Designing a minibinder for a Kentron phospholipid transport protein

How can a small protein cover an oily surface while accommodating the charges beside it? The site here is mostly helical, with aromatic and aliphatic side chains next to a glutamate and arginines. Burying nonpolar groups generally favours association, while burying a charge without a partner is costly.

The target is a phospholipid transport system transporter-binding protein from unclassified Candidatus Kentron, possibly a single domain of it: MTETVANADLRAAGQGKFSLSGELTFASVPYLWRKGKYPFPDADRVALDLGEVTHSDSAGLALMLEWLRQSRIRSAALEFRNVPKQMLSLARTAGIDSLLRPSEPRINHPPMRKS

The starting binder has 65 residues: LKVKFDPNDAPWERYAKAFEIAKQTKGDPKLKRKYARLYQKTYPGSPLDEIVAKAFGLPPSALYQ

Folding the sequences together gives this model.
Amino acid sequence: MTETVANADLRAAGQGKFSLSGELTFASVPYLWRKGKYPFPDADRVALDLGEVTHSDSAGLALMLEWLRQSRIRSAALEFRNVPKQMLSLARTAGIDSLLRPSEPRINHPPMRKS
Amino acid sequence: LKVKFDPNDAPWERYAKAFEIAKQTKGDPKLKRKYARLYQKTYPGSPLDEIVAKAFGLPPSALYQ
């Protein structure tokens, strides 16, 4: 197998922290998906560090957002850390960059201010 | 466009294709709506959610219509 196929890895980093590395693409995401459709423990807080992700396409974004959906169904707070600028730019083009940004503090019940 | 929806697509594949369409239809809201309707027709057992609505530039409620 060459480094151009299935070259992504998810590692536990302790204390509810995880690290994802490599390329998140149509070539690698199916591999990650088959290893575990939601690979995080049943915990109320999970931090996923994306700082070692070198490249992503729409498949990578899709996997991150599917994991986010799963965490919300489970009432878990999945937070993305160190999102590469390339991923944020791609997410912005797809209209979903707000879903990848670090969690904002929930200081109050901030309704839409109708502005 | 090079994106083809397949009824057998896995959940992440459906999102990935929606994100590609969003990228390729930037600045063309009529074409975005055309593909949003095609998405709904292709995946009737998977109701559109906020993620797909954001990708197509629509409020979530618009996709249930």

Nothing is tested at the bench, so all structures and binding effects are model predictions. Each trial makes substitutions in the current lead, the best binder so far, and is compared with it.

Trial 1. Does A16G, in the binder's first helix, strengthen or weaken the complex? Prediction: it weakens it. A16 rests against target F26 and S58, and with glycine the model finds no reliable binding arrangement. Losing the methyl group probably removes a close fit and loosens the helix. Alanine stays.

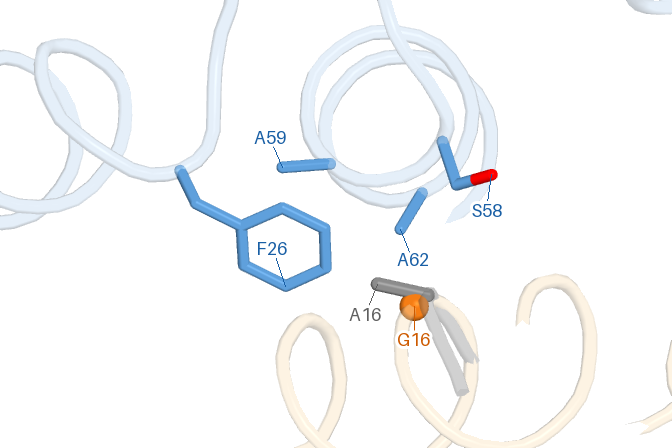
A16G near target F26, S58, A59 and A62, with the old side chain gray, the new one orange and target residues blue. Only one of the repeated predictions is pictured each time, with dashes for its possible hydrogen bonds; some don't hold up in repeat predictions, and the text doesn't count them.

Trial 2. Is complex formation favoured or disfavoured by A53L, in the third helix? Prediction: favoured. Neither residue keeps a steady contact with the target, although binder P11 now meets target W33. The benefit may be indirect, through the binder's own packing, but the contacts do not establish this. The design with A53L becomes the current lead.

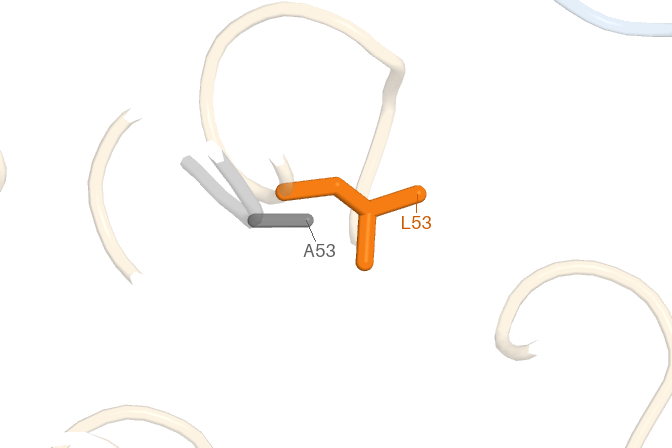
A53L, with no target residue close enough to draw.

Trial 3. Would A10L, E20I and E50Y together disrupt binding? Prediction: no, they enhance it. Loop position 10 only grazes target W33, before and after. In the first helix, I20 gives up glutamate's hydrogen bond to target S58 but lies against both S58 and F26. In the third, Y50 replaces a salt bridge to target R72 with a hydrogen bond and also leans on R72 and L99.

Greater nonpolar coverage plausibly outweighs the lost polar interactions, though no single substitution can take the credit. All three are carried forward.

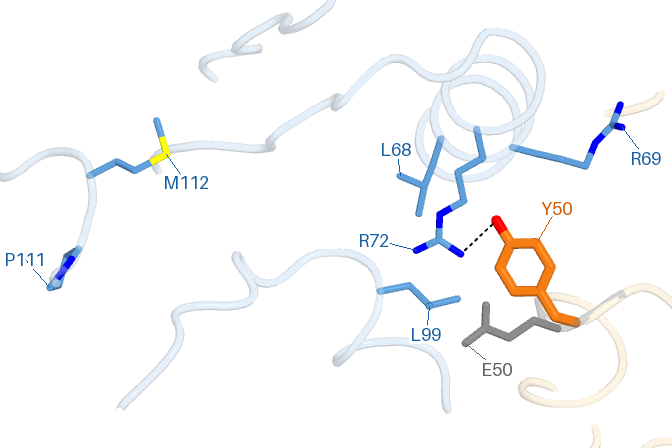
E50Y near target L68, R69, R72 and L99.

Trial 4. How is Y15K, in the first helix, expected to bind relative to the current lead? Prediction: likely much worse. Y15 sits against target A62 and E66. Lysine keeps these contacts, reaches L65 and forms a salt bridge with E66, but it also brings positive charge close to target R69. Binder W12 and A22 lose their contacts with target A62 and A94, respectively. Repulsion and the cost of shedding water may outweigh the salt bridge. Tyrosine stays.

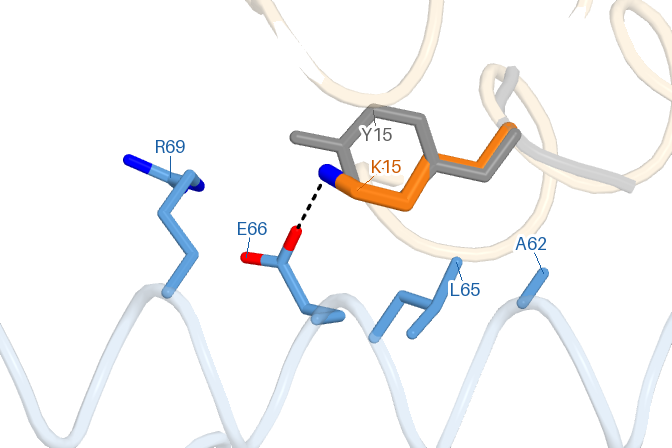
Y15K near target A62, L65, E66 and R69.

Trial 5. Does P11L strengthen or weaken the complex? Prediction: it weakens it greatly. P11 touches target W33 from the beginning of the first helix, and the leucine variant cannot be placed with confidence. Proline suits the start of a helix, and its compact ring suits an aromatic neighbour, so either role may be lost. Proline is kept.

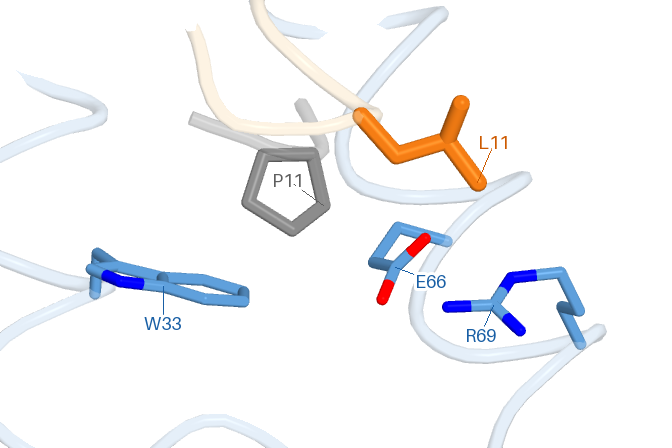
P11L near target W33, E66 and R69.

Trial 6. Is complex formation favoured or disfavoured by L10T, I20E and F56M together? Prediction: strongly disfavoured. No dependable arrangement emerges. In the current lead, L10 brushes target W33, I20 covers target F26 and S58, and F56, in the third helix, has no lasting target contact. Lost nonpolar coverage or altered internal packing could be responsible, but the effects cannot be separated, and earlier designs dock with E20. None is kept.

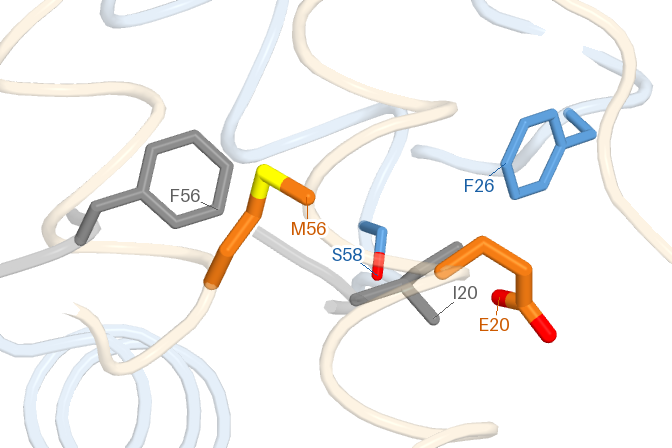
I20E and F56M, with target F26 and S58.

Trial 7. Would L10M disrupt binding? Prediction: yes, severely. Methionine settles against target W33, which leucine only skims, so the contacts do not explain the loss. An added contact need not mean a better design. Leucine stays.

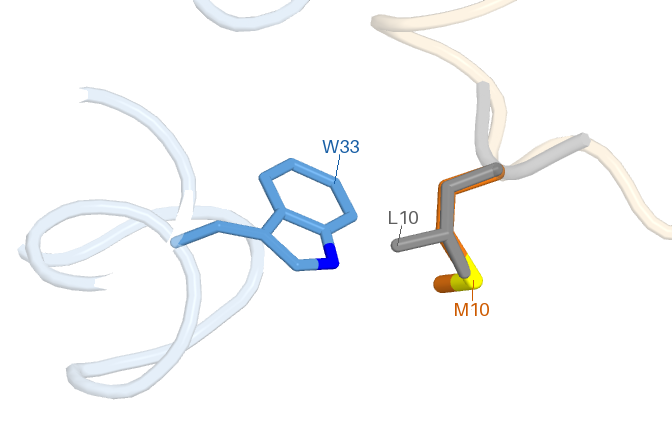
L10M near target W33.

Trial 8. What binding outcome is expected from I51T, in the third helix? Prediction: likely much impaired relative to the current lead. I51 lies against target L65, and threonine touches both L65 and L99. Elsewhere, binder A22 leaves target A94 and binder Y50 loses its hydrogen bond to target R72. A smaller side chain bearing a hydroxyl is probably a poor partner for these leucines. Isoleucine stays.

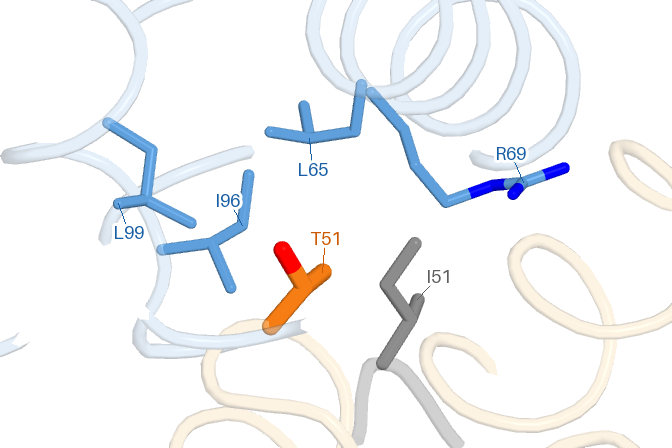
I51T near target L65, R69, I96 and L99.

Trial 9. Does A22L, in the first helix, strengthen or weaken the complex? Prediction: it weakens it. A22 fits against target A94, whereas leucine holds no consistent target contact, and binder F19 loses touch with target I96. The space seems to suit a methyl group, with extra bulk shifting the helix. Alanine remains.

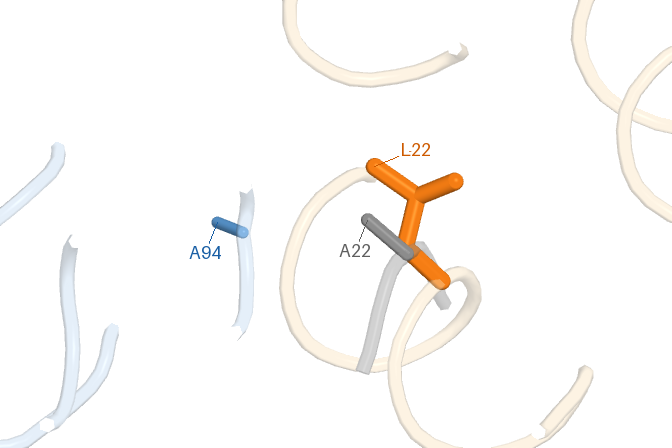
A22L near target A94.

Trial 10. Is complex formation favoured or disfavoured by Y15L? Prediction: favoured. Leucine keeps tyrosine's contacts with target A62 and E66 and adds L65 and R69. Target R69 also gains a salt bridge to binder D49 and a contact with binder I51, while binder P11 reaches target E66. Binder Y50 loses its hydrogen bond to target R72.

Smaller than tyrosine and, unlike lysine, uncharged, leucine may let R69 settle against the binder. This design becomes the current lead.

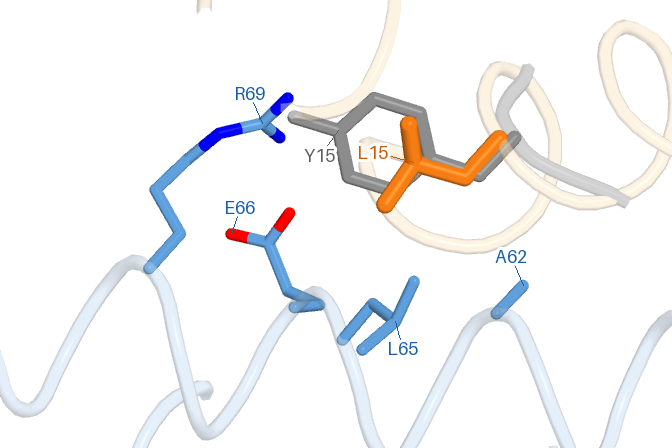
Y15L near target A62, L65, E66 and R69.

Trial 11. Would K54R, in the third helix, disrupt binding? Prediction: no, binding looks about the same. Lysine lies across target I96 and L99, while arginine keeps only L99, and binder K23 loses its contact with target T93. Both side chains offer a hydrocarbon stem and a positive tip, which may explain the tolerance. The current lead retains lysine.

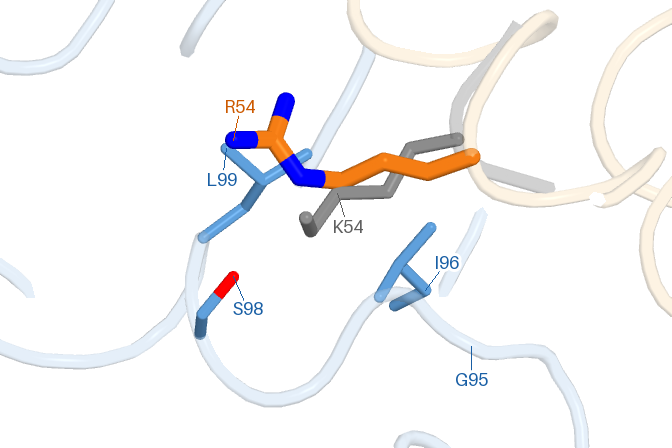
K54R near target G95, I96, S98 and L99.

Trial 12. How is D49Q, in a binder loop, expected to compare with the current lead? Prediction: binding is likely much impaired. Neutral glutamine loses the salt bridge to target R69 and finds no steady partner. Binder L15 parts from target E66 and R69, and binder A22 from target A94. New contacts elsewhere, such as binder K54 with target G95, do not compensate. The charge pair probably helps hold the interface in position, and aspartate stays.

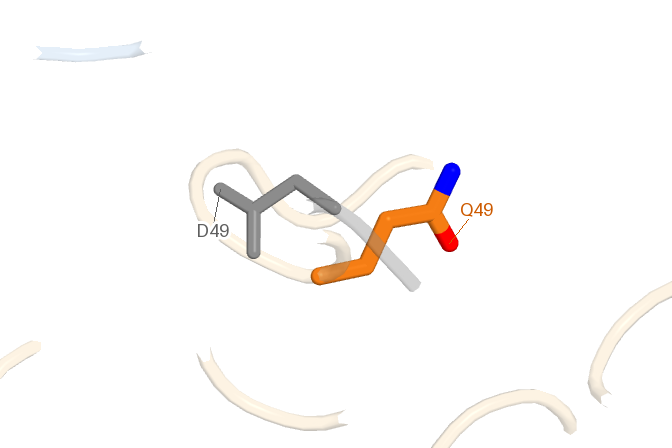
D49Q, with the old binder laid onto the new pose and no target residue close enough to draw.

Trial 13. Does A22L strengthen or weaken the complex now that the binder carries L15? Prediction: it weakens it greatly. Leucine again loses alanine's contact with target A94. This time binder L15 also separates from target R69, and binder I51 from target L99, suggesting that bulk here disturbs distant parts of the interface. Alanine is retained.

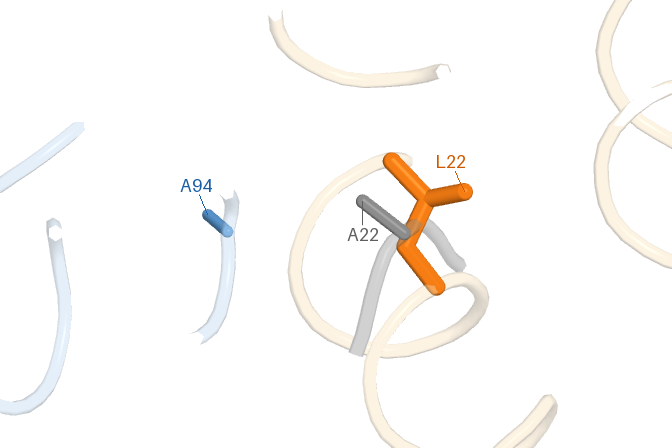
A22L near target A94.

Trial 14. Is complex formation favoured or disfavoured by F19W, K23P and Y50P together? Prediction: strongly disfavoured. The model cannot settle on a convincing complex. In the current lead, F19 nestles among target L61, A62, L65, A94 and I96, K23 touches target T93, and Y50 covers target R72 and L99. Tryptophan may be too large, and prolines can distort helices, but the blame cannot be assigned. All three are discarded.

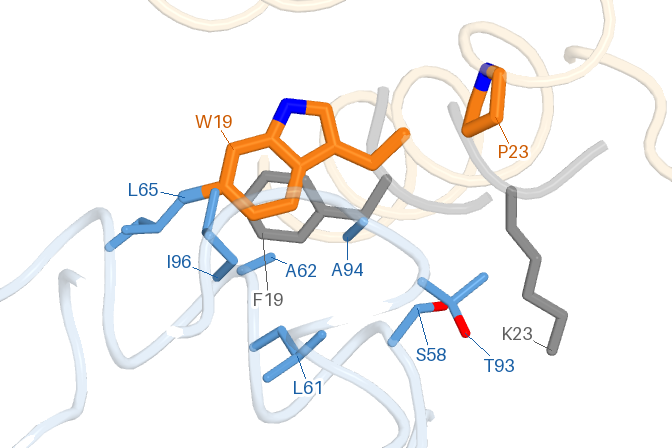
F19W and K23P near target L61, A62, L65, T93, A94 and I96.

Trial 15. Would Y50H disrupt binding? Prediction: yes, severely. Histidine does not maintain tyrosine's contacts with target R72 and L99, and binder L15, I20 and A22 lose target R69, S58 and A94, respectively. Its smaller, more polar ring probably cannot span the arginine and leucine. Tyrosine stays.

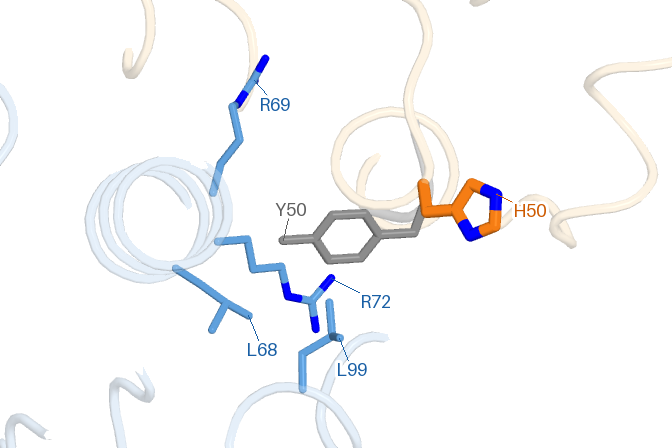
Y50H near target L68, R69, R72 and L99.

Trial 16. What binding outcome is expected from L15I? Prediction: likely much impaired relative to the current lead. Isoleucine still touches target A62, L65 and E66 but misses R69. Binder I20 comes away from target F26 and S58, and binder A22 from target A94. These side chains are isomers, so shape is the likely cause: branching next to the backbone may reseat the helix. Leucine is kept.

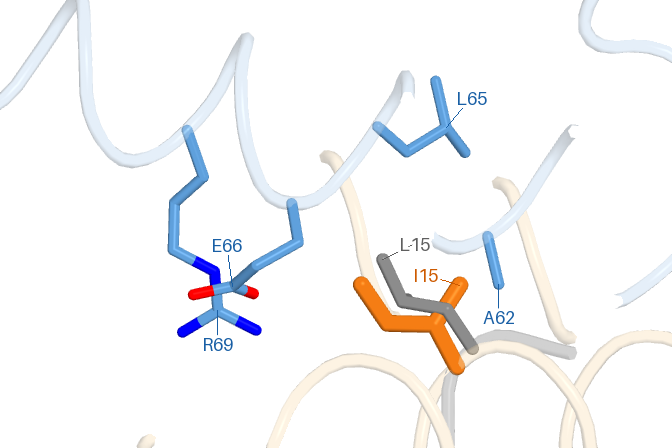
L15I near target A62, L65, E66 and R69.

Trial 17. Do L10S, W12A and K54A together strengthen or weaken the complex? Prediction: they weaken it greatly. No trustworthy placement is found. In the current lead, W12 spreads from the first helix across target F26, V29, P30, W33 and A59, L10 grazes target W33, and K54 covers target I96 and L99. Removing the large tryptophan ring is a plausible cause, but it is not tested alone. None is kept.

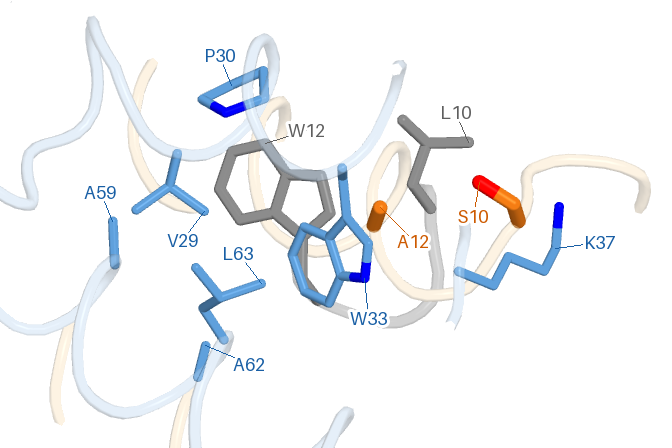
W12A and L10S near target V29, P30, W33, A59 and A62.

The best design overall comes from trial 10 and carries A10L, Y15L, E20I, E50Y and A53L. It is predicted to bind far better than the starting design, with a confidently modelled interface.

Its sequence is: LKVKFDPNDLPWERLAKAFIIAKQTKGDPKLKRKYARLYQKTYPGSPLDYIVLKAFGLPPSALYQ

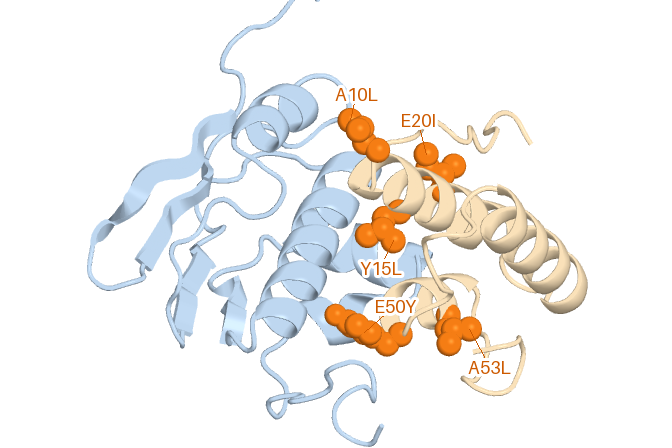
The whole final complex, with the target pale blue, the binder pale orange and side chains that differ from the start as orange spheres.

What does this target want from a binder? The predictions favour a closely fitted, largely nonpolar first helix. Binder P11 meets target W33, W12 covers the patch around target F26 and W33, and F19 sits among target L61, L65 and I96, though neither aromatic residue is varied alone. Positions 16 and 22 suit alanine. Position 15 prefers leucine, which reaches from target A62 to R69.

Around the third helix, the predictions favour a negative charge at 49 for target R69, tyrosine at 50 for target R72 and L99, and nonpolar isoleucine at 51 for target L65. Lysine or arginine serves at 54. L53 appears to help indirectly, while L10 and I20 are supported as part of a combined change.

The predictions argue against methionine at 10, leucine at 11, lysine or isoleucine at 15, glycine at 16, extra bulk at 22, loss of charge at 49, and smaller, more polar residues at 50 and 51. They favour judging each side chain by how the whole interface fits around it.